# A minibinder for an arginine-rich patch on a ferric uptake regulator

The surface this binder covers is a patch of helices and loops on a ferric uptake regulator family protein from Bacteriovoracales. Arginines dominate it, alongside a leucine, an aspartate and several small residues.

The target sequence is: MSRVQDLIEILKSRGLRITQARQGVAAVLVVSEEHPLTPEEIFQSIKKSDEFQCDQASVYRTLSSFEELGIVKKSIFQGEAARYSLCGCAEHGDDHDHHHHHEHYFKCNRCNKIEPLDGCFLSKKEEELKKAGYTGLKHHIEITGICPSCS

The starting binder, 90 residues long, is: SSEKAAFIKDGFEDLLAKVEYGGDDTKSVERMFKEVMKDFEEYGIDYKGIKKDFEKFLKRLKKAKKKSKEAFEKEKEAGRKLVEKWIKAQ

A model of the two together, with the target as the first chain:
Amino acid sequence: MSRVQDLIEILKSRGLRITQARQGVAAVLVVSEEHPLTPEEIFQSIKKSDEFQCDQASVYRTLSSFEELGIVKKSIFQGEAARYSLCGCAEHGDDHDHHHHHEHYFKCNRCNKIEPLDGCFLSKKEEELKKAGYTGLKHHIEITGICPSCS
Amino acid sequence: SSEKAAFIKDGFEDLLAKVEYGGDDTKSVERMFKEVMKDFEEYGIDYKGIKKDFEKFLKRLKKAKKKSKEAFEKEKEAGRKLVEKWIKAQ
């Protein structure tokens, strides 16, 4: 039993065929956990492992369907291709707010490492806007620089 | 059931993506179709009418590829509409 197998069962329950592409994408995302990856990085990781056979179009289609079903979240980084990581709520389904309304990340300009940031620093302001009647709030925070490993 | 309809729609959407974005690689389209039909059979879905229509499309697509890029794109568009019709019917 594995986290990959648990995810496969979730995919089955959502009506998705269990294809080579879906198994490969699921395996890569499980290993990556919350570190977001581009479709190209996912595709290359699948090819490198040589465990699953898929083409690039199938990876994009898989990510699109996973996103539509709430299985992955899409992170947009300025000047870069969109990145994908597993949505934590797909495993538990308890609290959906902490995954869909906040896109906070640090990107190292030297090694291109991407790290998620704790979004708590904006929650107070967001509460003020909600009390004032604003709805559908979203924000994206990008901090770039040099990570400690590259300093 | 809604689960069965979702399964069928998912298979057709994979096929649609291959038809639309697979370039001129008619072999990859044929492989995807065979995979989808195998999955439908294993799920207990009757696909005989769909198989016949898609096989006719594949023959026209391969023939059009040999004629011209314009003929190929015309048949590719027809195939896209065929699969979209199947998706809409679910």

All structures and binding outcomes here come from computer prediction, and none is measured in the laboratory. Each candidate makes mutations in the reference, the best binder so far, and is compared with it.

## E3R, E13F and D39F

What happens when the binder gives up three acids? E3 on the first helix grazes target K12 and G15, while E13 forms a salt bridge with target R61 and D39, on the second helix, forms one with target R17.

Predicted affinity decreases sharply, and no reliable bound structure emerges. Losing negative charge opposite arginines is a plausible cause, though the mutations cannot be judged separately.

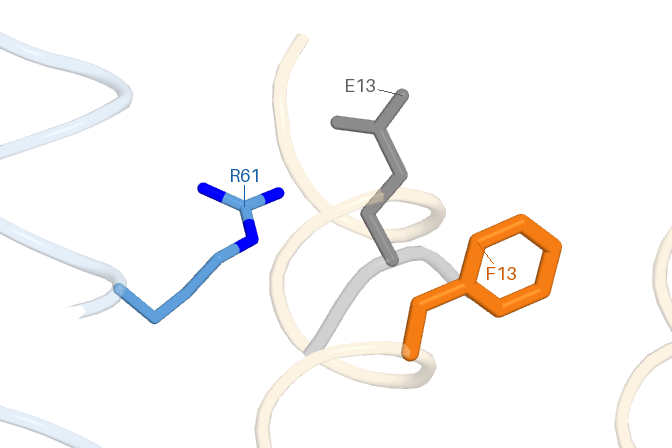
E13F near target R61, overlaid on the reference pose, with the old side chain gray, the new one orange and target residues blue. The close-ups each come from a single predicted structure, whose polar contacts are dashed; the discussion ignores those that don't recur across predictions.

## A6G, E13I and M32E

Can an acid be dropped from one helix and added to the other? Besides E13, with its bridge to target R61, this changes A6, which brushes target R14 and G15, and M32, which brushes target S58.

The candidate is predicted to bind far more weakly, and its placement is uncertain. Glycine may loosen the first helix, and isoleucine cannot pair with arginine.

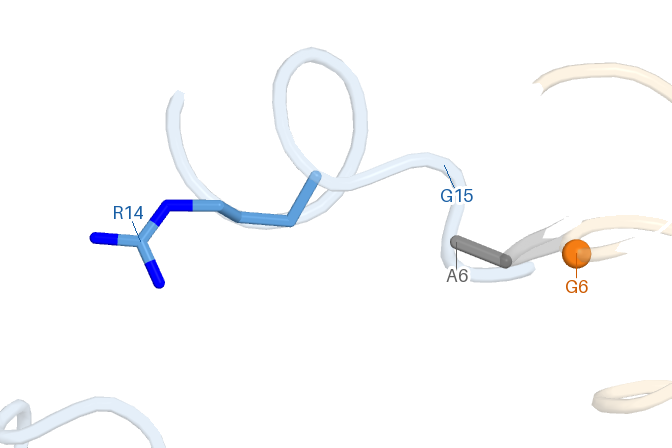
A6G beside target R14 and G15.

## F7W, D10E and V36N

How does the first helix take larger versions of its own residues? F7 lies against target R17. D10 packs against target L16, hydrogen-bonds to the backbone of R17 and forms salt bridges with R22 and R61. V36, on the second helix, only skims target R17.

Predicted binding is greatly reduced, with no trustworthy pose. Glutamate keeps the charge but reaches farther, which may spoil the fit. The bulkier ring or the new asparagine could also contribute.

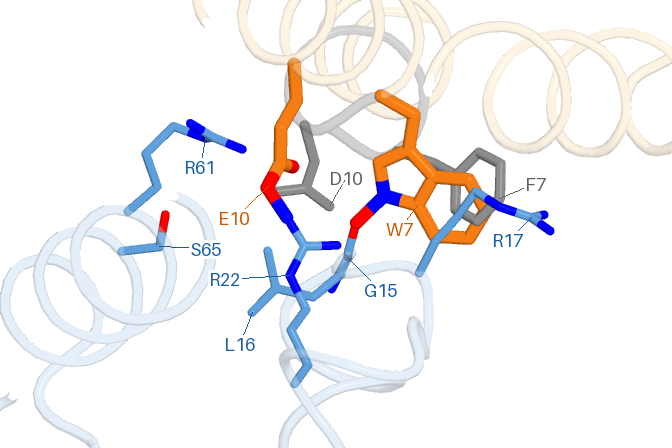
D10E and F7W with target L16, R17, R22 and R61.

## D10Y, E13K and E35Y

What if tyrosines and a lysine replace acids? D10 and E13 both pair with target R61, D10 also holds R22 and the R17 backbone, and E35 lightly touches target R17.

This candidate is far inferior by the score and cannot be placed with confidence. Tyrosine probably cannot stand in for a compact carboxylate among arginines, although the other mutations cloud that reading.

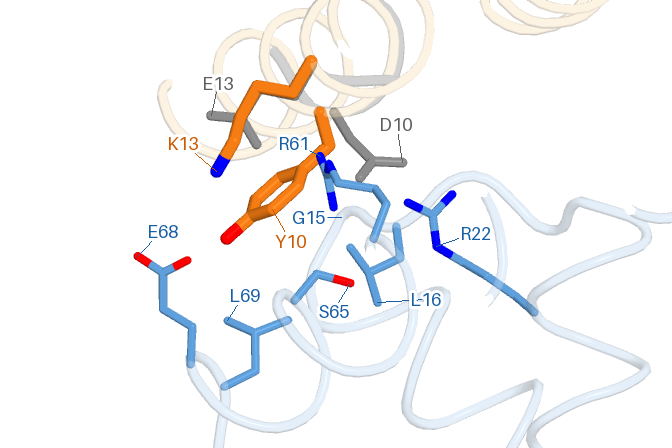
D10Y and E13K, overlaid on the reference pose, near target L16, R22 and R61.

## E13K, K18H and K88A

How much do the salt bridges from E13 to target R61 and from K18 to target D55 matter? Both are changed here, along with K88, which sits on the fourth helix without lasting target contact.

Predicted affinity increases, and this candidate becomes the reference. H18 hydrogen-bonds to target D55 and S58 and packs against both and A57. K13 now rests on target R61, as does the binder's unchanged A17, while A88 makes no stable contact.

Histidine's short polar ring may suit these small neighbors better than a flexible lysine, but its share of the gain is unknown. Position 13 evidently need not be acidic, so E13K alone is unlikely to explain the previous result.

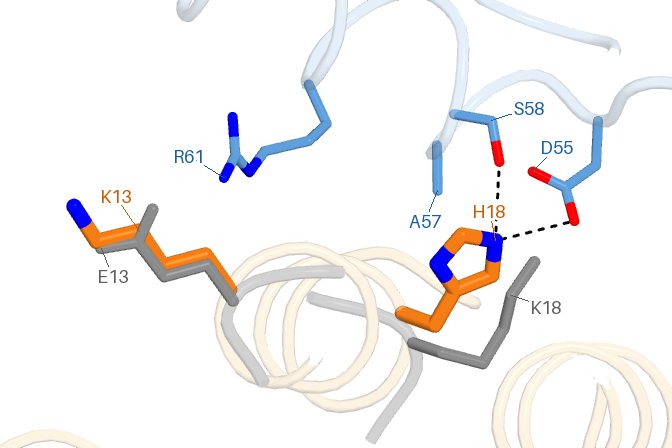
K18H and E13K with target D55, A57, S58 and R61.

## G22S, M32E and Y43K

What can changes around the edge do? The binder's G22, in a loop, and Y43, on the second helix, have no persistent target contacts. M32 grazes target R17 and S58.

The candidate is expected to be a stronger binder and takes over as the reference. E32 forms a salt bridge with target R17, S22 brushes target A57, and K43 remains out of contact. Elsewhere, the binder's F7 gains packing on target L16 and its S28 hydrogen-bonds to target D55, while H18 stops packing on D55.

The new charge pair is a likely contributor. M32E also appeared with A6G and E13I, so that earlier loss more probably traces to those companions.

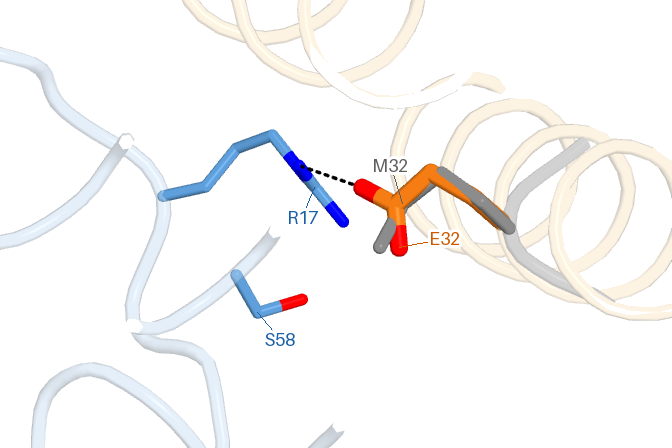
M32E beside target R17 and S58.

## D10Y and S22D

Can a new aspartate in the loop make up for one removed from the first helix? D10 engages target L16, R17, R22 and R61, whereas S22 just reaches target A57.

Predicted binding is much reduced, and no dependable pose is found. An acid elsewhere apparently cannot replace D10, though D22 might also be repelled by target D55.

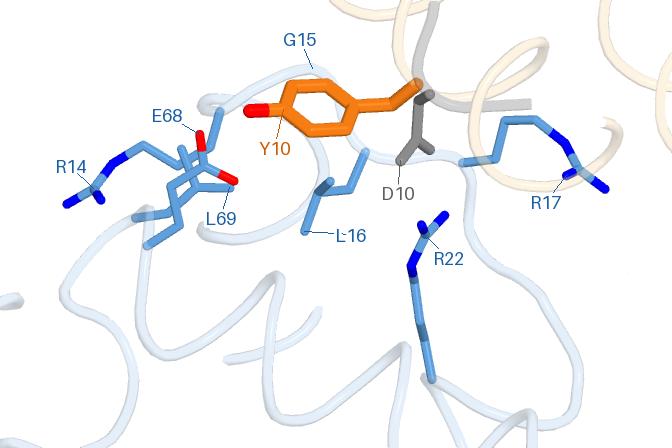
D10Y with target L16, R17 and R22.

## E3H, F7W and D10M

Would more hydrophobic bulk suit the area around target L16? F7 and D10 both pack there and also contact target R17, while E3 skims target G15.

The result is a far weaker predicted binder with an unresolved position. Methionine could pack against leucine, but it offers no salt bridges, which may be the larger cost.

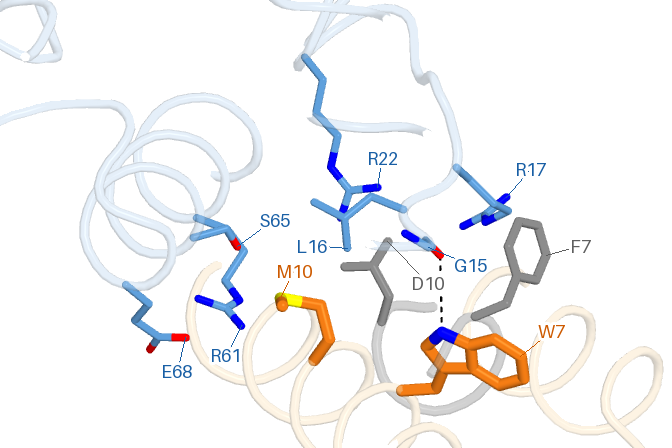
D10M and F7W near target L16, R17, R22 and R61.

## D10E, A17N and E35K

How does glutamate at position 10 fare with F7 left intact? D10 bridges to target R22 and R61, the binder's A17 packs on R61, and E35 brushes target R17.

Predicted affinity falls steeply, leaving the binding mode uncertain. This again suggests that length matters at position 10. However, asparagine may crowd target R61, and lysine may repel target R17.

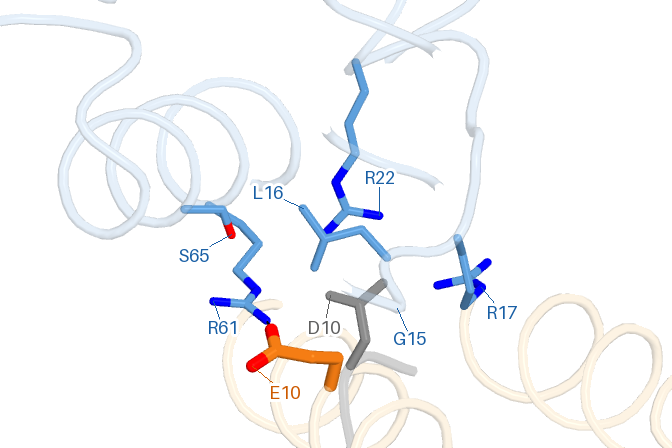
D10E among target L16, R17, R22 and R61.

## F7W, D10H and H18W

Is there room for bigger rings along the first helix? F7 packs on target L16 and R17, D10 pairs with target R22 and R61, and H18 hydrogen-bonds to target D55 and S58.

By the score, the candidate is greatly inferior, with no convincing complex. Histidine lacks aspartate's negative charge, and either tryptophan may be too large for its site.

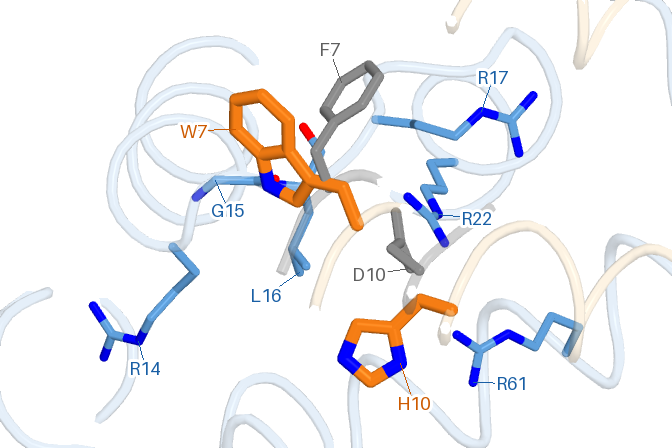
D10H and F7W, overlaid on the reference pose, near target L16, R17, R22 and R61.

## D14N and V36R

Does position 14 need aspartate's charge or only its shape? The binder's D14 forms salt bridges with target R17, R22 and R61, and V36 grazes R17.

The candidate is predicted to bind much more weakly, with no secure placement. Asparagine is similar in size but neutral, so charge seems important. R36 also brings a positive group near target R17, which could add to the loss.

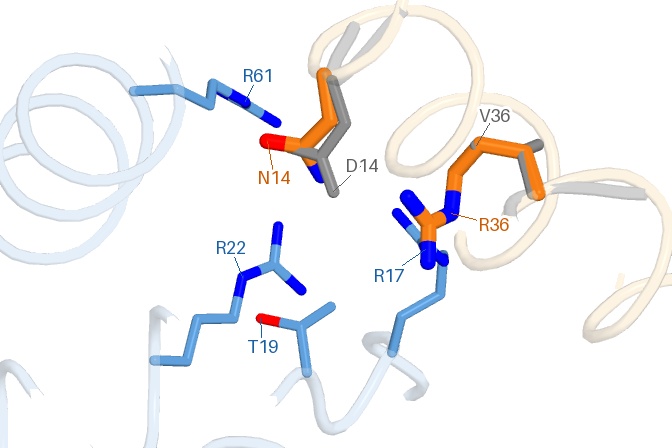
D14N and V36R, overlaid on the reference pose, with target R17, T19, R22 and R61.

## F7S and D14G

What about trimming side chains back? F7 covers target L16 and R17, and D14 pairs with target R17, R22 and R61.

Predicted binding drops heavily, and the pose is unreliable. The likely cost is the loss of both a packing ring and a central charge, with glycine perhaps weakening the helix too.

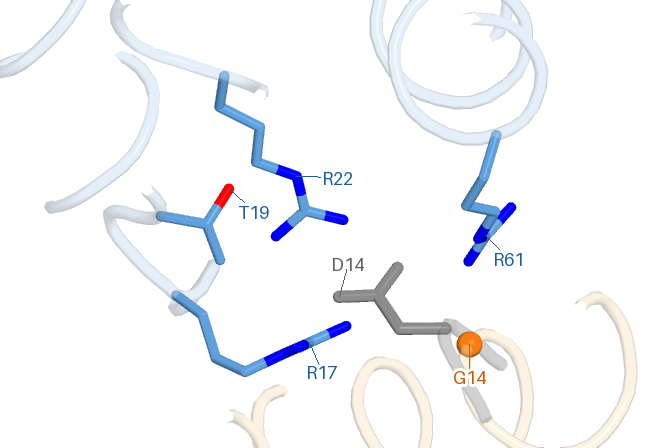
D14G near target R17, T19, R22 and R61.

## A6I and E35N

Do lightly touching positions make a difference? A6 brushes target R14, G15 and L16, and E35 brushes target R17.

Predicted binding is improved, making this the new reference. I6 and N35 touch the same residues just as lightly, so their contacts do not explain the gain.

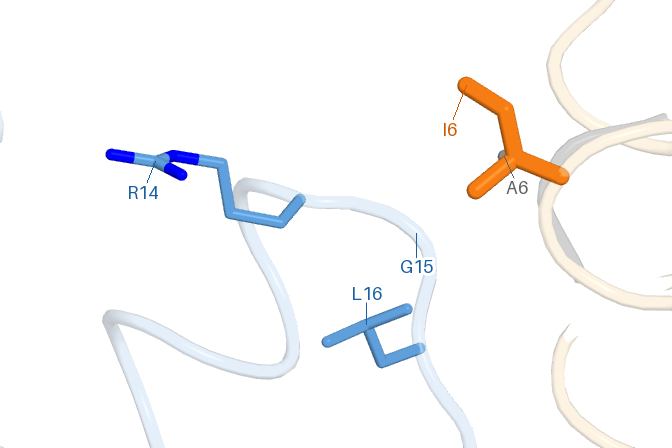
A6I beside target R14, G15 and L16.

## D10K and H18Q

Can position 10 take a charge reversal, as position 13 did? D10 pairs with target R22 and R61. H18, changed alongside it, hydrogen-bonds to target D55 and S58 and packs on D55, A57 and S58.

This is expected to be a far weaker binder, and its pose is in doubt. Lysine probably meets repulsion from the arginines, and glutamine may not reproduce the ring's packing.

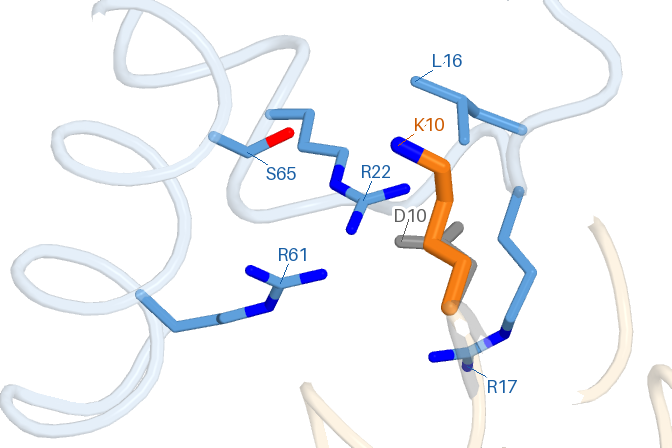
D10K, overlaid on the reference pose, near target L16, R17, R22 and R61.

## F7V and E32Q

With D10 and D14 in place, can the other contacts be pared down? F7 packs on target L16 and R17, and E32 forms a salt bridge with R17.

Predicted affinity decreases greatly, with no credible bound arrangement. Earlier references had a neutral residue at position 32, so suspicion falls more on valine, which may be too short to replace the ring.

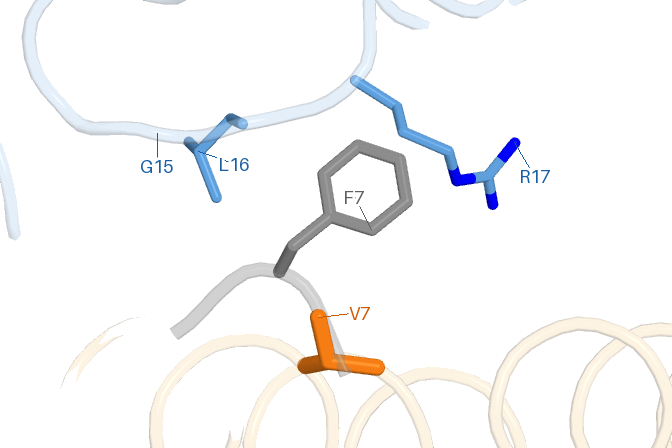
F7V with target G15, L16 and R17.

## What this target wants from a binder

The best design is the A6I and E35N candidate, which also carries E13K, K18H, K88A, G22S, M32E and Y43K. It is far superior to the start by the score, and its interface is predicted with confidence.

Its sequence is: SSEKAIFIKDGFKDLLAHVEYSGDDTKSVEREFKNVMKDFEEKGIDYKGIKKDFEKFLKRLKKAKKKSKEAFEKEKEAGRKLVEKWIAAQ

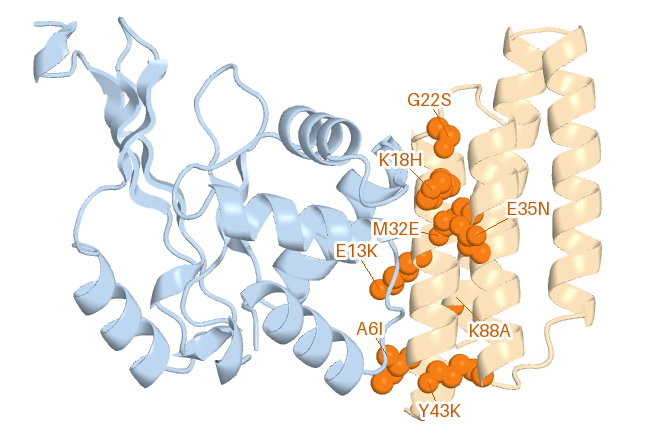
The final complex, with the target pale blue, the binder pale orange and side chains that differ from the start as orange spheres.

The predictions favor aspartates at binder positions 10 and 14, facing target R17, R22 and R61, and phenylalanine at position 7 against target L16 and R17. Every candidate that alters one of these is predicted to bind far more weakly, though always with other mutations present.

Around that core, they favor acids at positions 32 and 39 to pair with target R17, and histidine at 18 and serine at 28 to hydrogen-bond with target D55. Lysine at 13 and a small alanine at 17 supply packing against target R61.

The changes to avoid appear to be lengthening, neutralizing or reversing the charge of D10, removing the charge of D14, and making F7 larger or smaller. The predicted gains all come from keeping these residues and adjusting others.